Antibody Fv variants against adenosylmethionine decarboxylase

The surface that this antibody Fv covered on adenosylmethionine decarboxylase from Neisseriaceae was mostly helical, bordered by loops and a short stretch of strand. It mixed nonpolar patches with charged side chains. All structures and binding effects described here, however reasonable they look, were computed and not measured.

Target sequence: MQPENHGLLDLYGCDVESLKDEGRLKNWLSEAAEAAGATILGSHFHTFGGEGGVTGVLLLAESHISIHTWPEHGFAAVDAFICGSSELETVRQILQTALQATNSEWTVYRRGSRWD

Starting Fv: VH: QVQLVQSGAEVKKPGASVKVSCKASGYTFTDPLIHWVRQAPGQGLEWMGYIFAVIGFTKYAQNFQDRVTMTRDTSISTAYMELSRLRSDDTAVYYCARRSDDPRVSGFAYWGQGTTVTVSS VL: DIVMSQSPSSLSASVGDRVTITCKSSQSLLDPRGRYNRLAWYQQKPGKSPKLLIYWANTRASGVPDRFSGSGSGTDFTLTISSLQPEDFATYYCQQRGMTKTFGQGTKLEIK

Modelled complex:
């Protein structure tokens, strides 16, 4: 049994047009999950319209990946909840580079440390 | 409709390099990963790795790590796989492939037609 | 570095037969929650690209006839063709879909 890792990824200086594009973000979250070997159960995304961003979640058999974007700030908040540190790092690398972030902040929390 | 069209057959001598192309159409080229898979005559499928076309991020299978280079040219929607220091056992059909547009489908739904590479002296 | 092993390497069968092909992995392919297996099956005919048949070990891809079924969990998996048709004579591959995407060596199904 592996502990659960929950990564919070703040991405700054992102490509603004990508932050408004629900289809592209859905595809990139899906590719990140596949590259990490996760099983995708479903997704739900919402586009706020106009200058507004996208919010969405990719449901995994393991847990989830979610994103919320603020195009007006060039900013994306990503959380990835996935088993395995190598798997989580793969998700981070793909999304950070896909969005062309110029700066990022990354914090990882171990979840369920007391359940064993 | 999604299509992956690969470059034509190649004949190479041992020690040379080969660069196979995979031109995409019917979708946004930079969105999915492009995987490369090869198959030697009478043999099974062998996964070589992938490239994420938006930025050129790659992951290579361990067997190919020191000889394979995957690149792309987004202006012509084309991915490339280059294999260097060729040996006779690199004779194979080389495929590009990508996943379905449906996130729930886990597997390679779209394949190129394959490129035959023959390495002989 | 998950190793995939298929058996048999080849088999001969007649139209109408029931055929079973097995695939074993060196590590469990079960997701951490124990619900889904990271395994796919492909069909390949001579001179053609592979075609996805089954994903998640047991789910048929769109357009795949219901005579194809997948079963198994963890490390042991089975592809079953319940009543062979002439178009089913091909080579079949399993594939693990972890962080790498490695294939079994294949099982060639020939007409008897």
């Amino acid at each position: 049994m592996q502990p659960e890792n929950h990564g919070l990824l703040d991405l700054y200086g992102c490509d603004v047009e990508s932050l408004k594009d629900e289809g592209r973000l859905k595809n990139w979250l899906s590719e990140a999950a596949e590259a990490a070997g996760a099983t995708i159960l479903g997704s739900h995304f919402h586009t706020f319209g106009g200058e507004g961003g996208v919010t969405g979640v990719l449901l995994l058999a393991e847990s989830h990946i979610s994103i919320h974007t603020w195009p007006e700030h060039g900013f994306a908040a990503v959380d990835a909840f996935i088993c395995g540190s190598s798997e989580l790092e793969t998700v981070r690398q793909i999304l950070q580079t896909a969005l062309q972030a110029t700066n990022s902040e990354w914090t990882v929390y171990r979840r369920g440390s007391r359940w064993d | 409709q999604v299509q992956l069209v690969q470059s034509g057959a190649e004949v190479k001598k041992p020690g040379a390099s080969v660069k196979v192309s995979c031109k995409a159409s019917g979708y946004t080229f930079t969105d999915p990963l492009i995987h490369w898979v090869r198959q030697a005559p009478g043999q099974g499928l062998e996964w070589m790795g992938y490239i994420f076309a938006v930025i050129g991020f790659t992951k290579y299978a361990q067997n190919f790590q020191d000889r394979v280079t995957m690149t792309r040219d987004t202006s012509i929607s084309t991915a490339y796989m280059e294999l260097s220091r060729l040996r006779s056992d690199d004779t194979a059909v080389y495929y590009c492939a990508r996943r379905s547009d449906d996130p729930r489908v886990s597997g390679f739904a779209y394949w190129g037609q394959g490129t035959t590479v023959t390495v002989s002296s | 570095d998950i190793v995939m092993s298929q058996s048999p390497s080849s088999l001969s069968a007649s139209v109408g037969d029931r055929v079973t092909i097995t695939c074993k992995s060196s590590q469990s392919l079960l997701d951490p929650r124990g619900r889904y297996n990271r395994l796919a099956w492909y069909q390949q005919k001579p001179g053609k690209s592979p075609k996805l048949l089954i994903y998640w070990a047991n789910t048929r891809a769109s357009g795949v006839p219901d005579r194809f079924s997948g079963s198994g969990s963890g490390t042991d998996f089975t592809l079953t063709i319940s009543s062979l048709q002439p178009e089913d004579f091909a080579t079949y591959y399993c594939q693990q879909r972890g962080m790498t995407k490695t294939f079994g060596q294949g099982t060639k199904l020939e007409i008897k």

Residues were numbered sequentially along each chain, without an antibody numbering scheme. Those marked heavy-chain or light-chain belonged to the binder. Each mutant was compared with the template, meaning the best design up to that point.

1. With leucine in place of light-chain Lys101, the binder was predicted to hold the target about as tightly as the template did. The lysine, in CDR-L3, had hydrogen-bonded to the backbone of target Glu34, whereas leucine made no lasting contact. Light-chain Trp56 gained contact with target Ile40, so the bond may have been either dispensable or compensated. Lysine was kept.

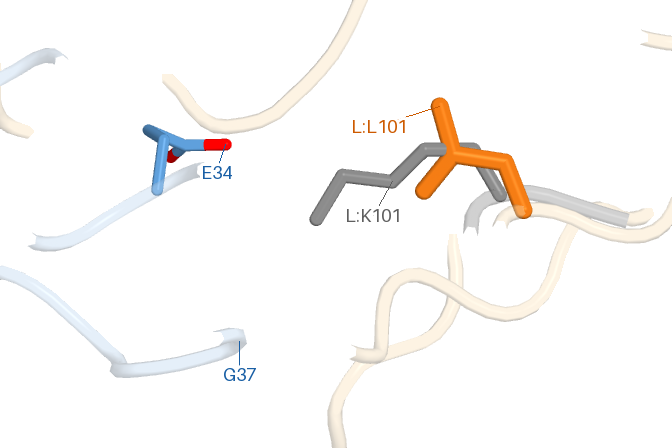
Leucine (orange) in place of light-chain Lys101 (gray), with target Glu34 and Gly37 in blue. Each close-up shows one of several predicted models, with close polar atoms joined by dashes; the text goes by what most predictions agree on, which may be fewer bonds.

2. For leucine in place of heavy-chain Phe52, the binding prediction improved relative to the template. In CDR-H2, the phenylalanine had rested on a nonpolar helical patch formed by target Trp28, Ile94 and Ala98. Leucine touched only Ala98, while heavy-chain Ile55 newly reached target Gln100. The contacts alone did not explain the gain, though a smaller nonpolar side chain may have fitted more comfortably. This mutant became the template.

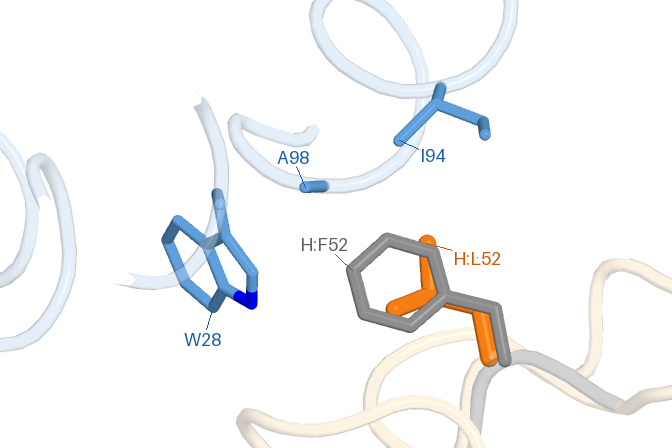
Leucine in place of heavy-chain Phe52, with target Trp28, Ile94 and Ala98.

3. Putting tryptophan in place of heavy-chain Arg104 left the Fv a weaker predicted binder. This CDR-H3 arginine had lain along target strand residues Leu41 and Gly42, and tryptophan met only Leu41. Elsewhere, heavy-chain Asp31 lost its packing against target Asn27, light-chain Arg38 its packing against target Gly37, and light-chain Arg33 its hydrogen bond to the backbone of target Glu62. The rigid, bulky ring may have shifted the wider interface. The template stood.

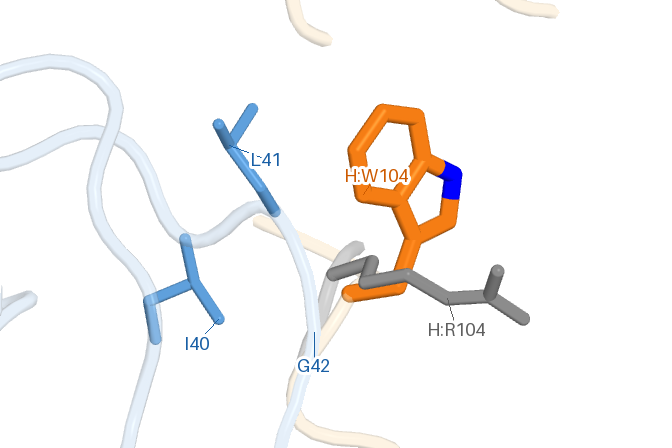
Tryptophan in place of heavy-chain Arg104, with target Ile40, Leu41 and Gly42.

4. As for asparagine in place of light-chain Asp31, modelled binding stayed where it was. The CDR-L1 aspartate had sat against target Ala61, close to the like charge of target Glu62. Neutral asparagine touched Glu62 and hydrogen-bonded to it, but light-chain Arg38 lost its salt bridge to that glutamate. These effects may have cancelled, and the replacement was not retained.

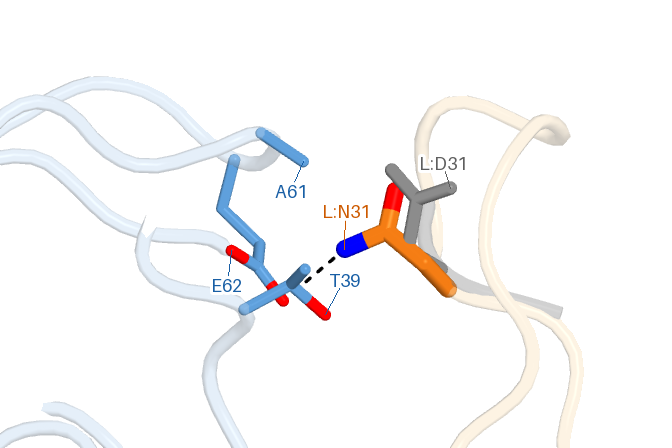
Asparagine in place of light-chain Asp31, with target Thr39, Ala61 and Glu62.

5. With proline in place of heavy-chain Leu52, the binder was predicted to hold the target far more loosely than the template did. Proline gave up the contact with target Ala98 and found no stable substitute. Heavy-chain Asp31 lost its salt bridge to target Arg24 and its backbone hydrogen bond with target Asn27, while heavy-chain Thr30 moved its hydrogen bond from Arg24 to Asn27. Proline restricts the backbone, so it may have distorted CDR-H2 and unsettled neighbouring CDR-H1. Leucine stayed.

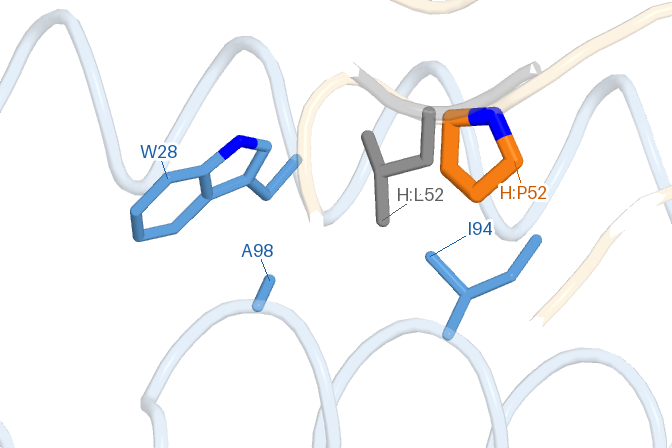
Proline in place of heavy-chain Leu52, with target Trp28, Ile94 and Ala98.

6. For serine in place of heavy-chain Ile55, computed binding was stronger than the template's. The CDR-H2 isoleucine had leaned on target Thr97 and Gln100. Serine let go of Gln100 but stayed against Thr97 and hydrogen-bonded to it, and heavy-chain Thr30 gained a backbone hydrogen bond with target Trp28. A small hydroxyl side chain probably suited this polar spot better than a branched hydrocarbon. The serine was carried forward.

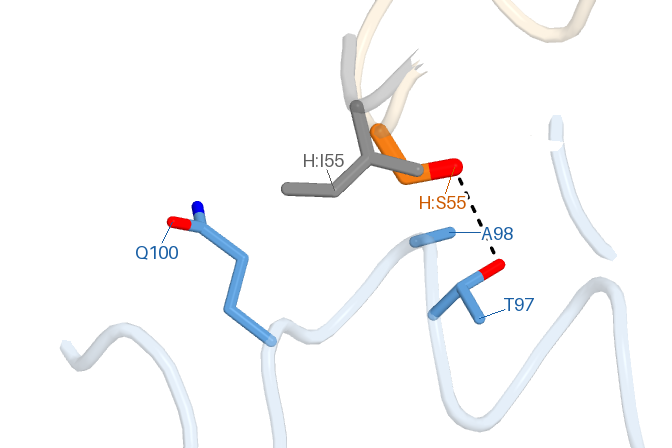
Serine in place of heavy-chain Ile55, with target Thr97, Ala98 and Gln100.

7. Putting valine in place of heavy-chain Pro103 gave what was predicted to be an equally good binder. Like the CDR-H3 proline, valine nestled against target Lys26 and Ile40, and it also reached target Ser30. Either compact nonpolar residue seemed adequate, and the template kept proline.

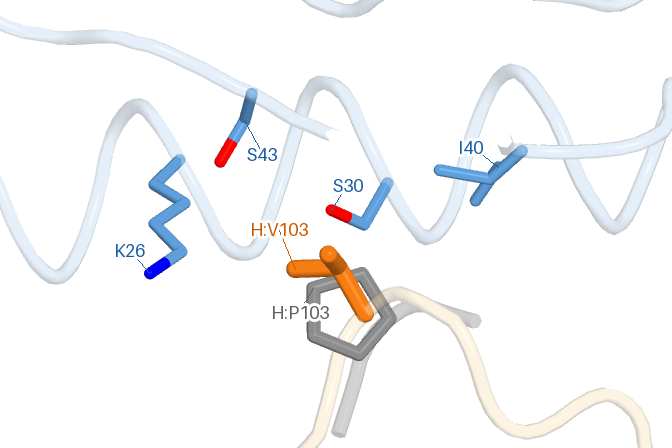
Valine in place of heavy-chain Pro103, with target Lys26, Ser30, Ile40 and Ser43.

8. When it came to arginine in place of heavy-chain Gly107, predicted binding got worse. The CDR-H3 glycine had only grazed target Glu34, and arginine did no more despite its complementary charge. Heavy-chain Arg104 gained contact with target Ile40 and light-chain Arg97 hydrogen-bonded to the backbone of target Ala38, but heavy-chain Thr30 lost its backbone bond with target Trp28. These mixed shifts gave no clear explanation; the loop may have needed glycine's small size or flexibility. Glycine remained.

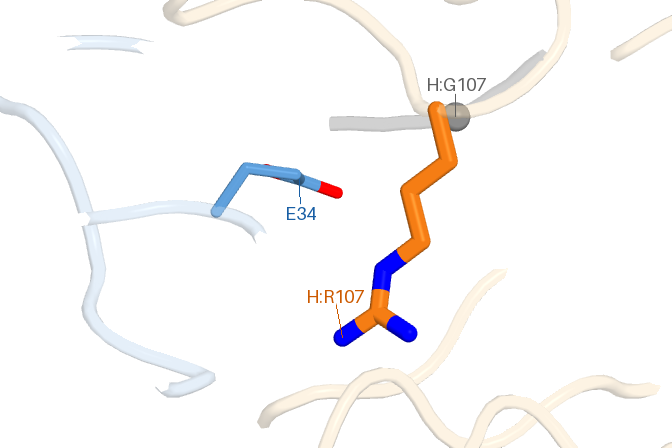
Arginine in place of heavy-chain Gly107, with target Glu34.

9. With isoleucine in place of heavy-chain Val54, the modelled grip on the target was about as tight as the template's. Both side chains sat against target Trp28 and Ala98 from CDR-H2. The extra carbon found no new partner, and valine was retained.

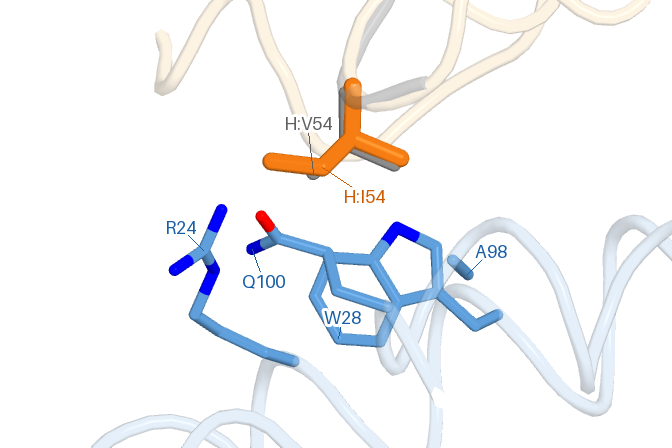
Isoleucine in place of heavy-chain Val54, with target Arg24, Trp28, Ala98 and Gln100.

10. For leucine in place of heavy-chain Arg104, the binding prediction was essentially unchanged. In this template the arginine touched target Leu41, and leucine reached both Leu41 and Ile40. Taken with the tryptophan mutant, this suggested that the position did not need a positive charge but was sensitive to a large ring. Arginine stayed.

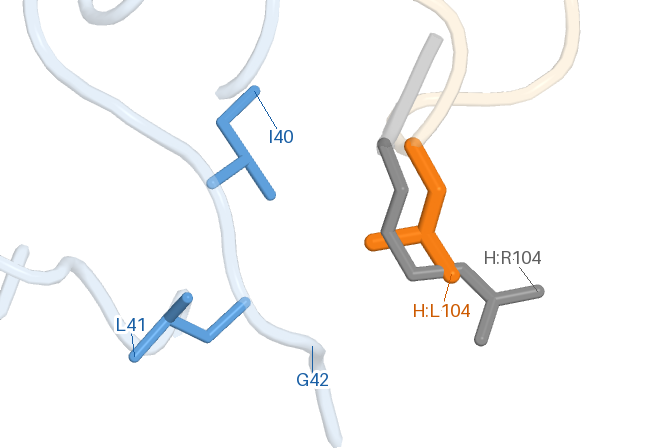
Leucine in place of heavy-chain Arg104, with target Ile40, Leu41 and Gly42.

11. Introducing histidine in place of heavy-chain Arg99 left a binder of about equal expected strength. The CDR-H3 arginine had lain against target Glu31 and Glu34, forming a salt bridge with the latter. Histidine lost the bridge but still touched Glu34 and hydrogen-bonded to Glu31, while heavy-chain Arg104 picked up target Ile40. One polar interaction apparently stood in for another on this acidic helix face. The template did not change.

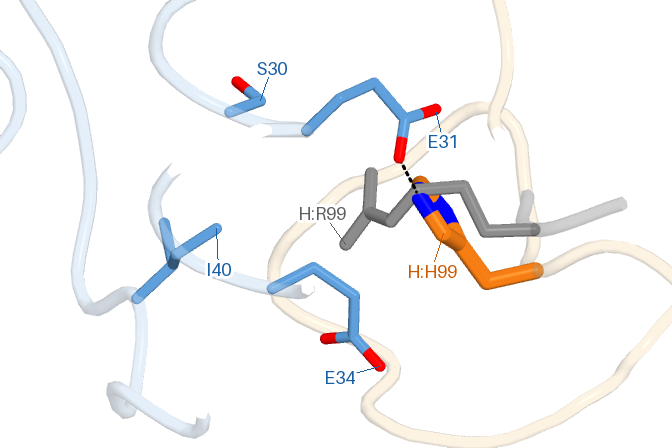
Histidine in place of heavy-chain Arg99, with target Ser30, Glu31, Glu34 and Ile40.

12. As for glutamine in place of light-chain Met99, computed binding held level. The CDR-L3 methionine had contacted target Ala36, Ser86 and Glu87. Glutamine remained against Ala36 and Glu87 and hydrogen-bonded to target Ser86 and Thr90. Those bonds may only have repaid the cost of stripping water from the amide. Methionine was kept.

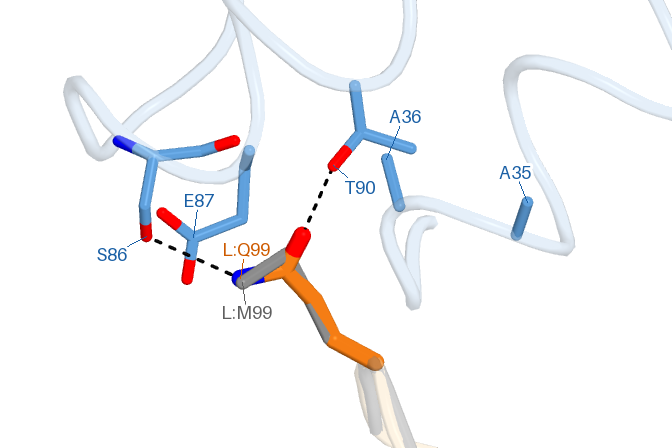
Glutamine in place of light-chain Met99, with target Ala35, Ala36, Ser86, Glu87 and Thr90.

13. With tyrosine in place of light-chain Pro32, the Fv was predicted to hold on about as firmly as the template. The CDR-L1 proline had rested on target loop residues Glu62 and Cys83, whereas tyrosine merely brushed target Met1. The proline's contacts thus seemed to contribute little, but the replacement offered no gain and was set aside.

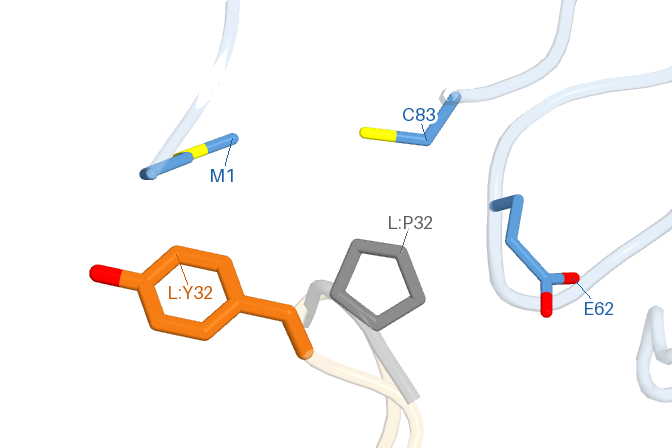
Tyrosine in place of light-chain Pro32, with target Met1, Glu62 and Cys83.

14. For asparagine in place of heavy-chain Pro32, predicted binding improved on the template's. This CDR-H1 proline had scarcely reached target Asn27 and Glu31. Asparagine settled against Glu31 and hydrogen-bonded to it. Next door, heavy-chain Asp31 exchanged backbone hydrogen bonds with target Asn27 and Trp28 for a side-chain bond to Asn27. The gain probably came from offering the glutamate a hydrogen-bond donor, which proline lacks. The replacement was adopted.

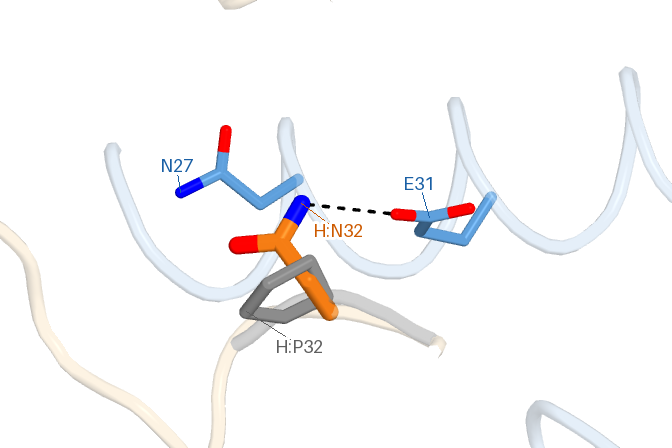
Asparagine in place of heavy-chain Pro32, with target Asn27 and Glu31.

The best design overall carried asparagine in place of Pro32, leucine in place of Phe52 and serine in place of Ile55, all in the heavy chain. It was predicted to bind far better than the starting Fv, and its interface was modelled with confidence.

Final Fv: VH: QVQLVQSGAEVKKPGASVKVSCKASGYTFTDNLIHWVRQAPGQGLEWMGYILAVSGFTKYAQNFQDRVTMTRDTSISTAYMELSRLRSDDTAVYYCARRSDDPRVSGFAYWGQGTTVTVSS VL: DIVMSQSPSSLSASVGDRVTITCKSSQSLLDPRGRYNRLAWYQQKPGKSPKLLIYWANTRASGVPDRFSGSGSGTDFTLTISSLQPEDFATYYCQQRGMTKTFGQGTKLEIK

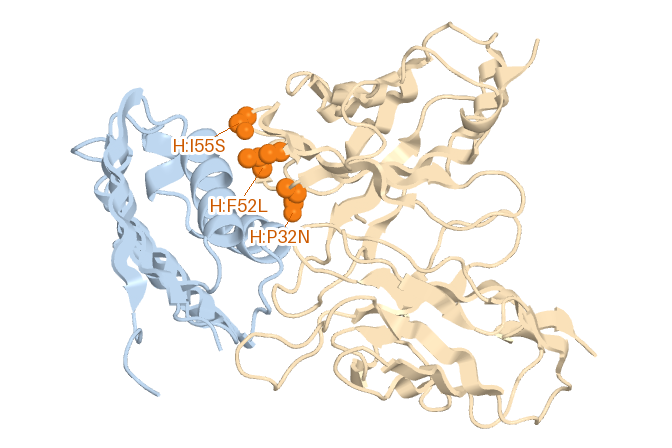
The whole final complex, with the target pale blue, the binder pale orange and the side chains that differ from the start as orange spheres.

The predictions favored a heavy chain matched closely to the target's helices. Medium-sized aliphatic side chains at heavy-chain positions 52 and 54 suited the patch of target Trp28, Ile94 and Ala98, with heavy-chain Leu52 reaching both Ile94 and Ala98 in the final model. Small hydrogen-bonding side chains were favored around that patch: heavy-chain Asn32 for target Glu31, and heavy-chain Ser55 for target Thr97. Salt bridges joined heavy-chain Asp31 to target Arg24, light-chain Arg97 to target Glu34 and light-chain Arg38 to target Glu62, although no replacement tested those binder residues.

Heavy-chain positions 99 and 103 and the light-chain positions tried tolerated their replacements without predicted gain, even where new hydrogen bonds formed. The predictions argued against proline at heavy-chain 52, a bulky ring at heavy-chain 104, and arginine in place of heavy-chain Gly107.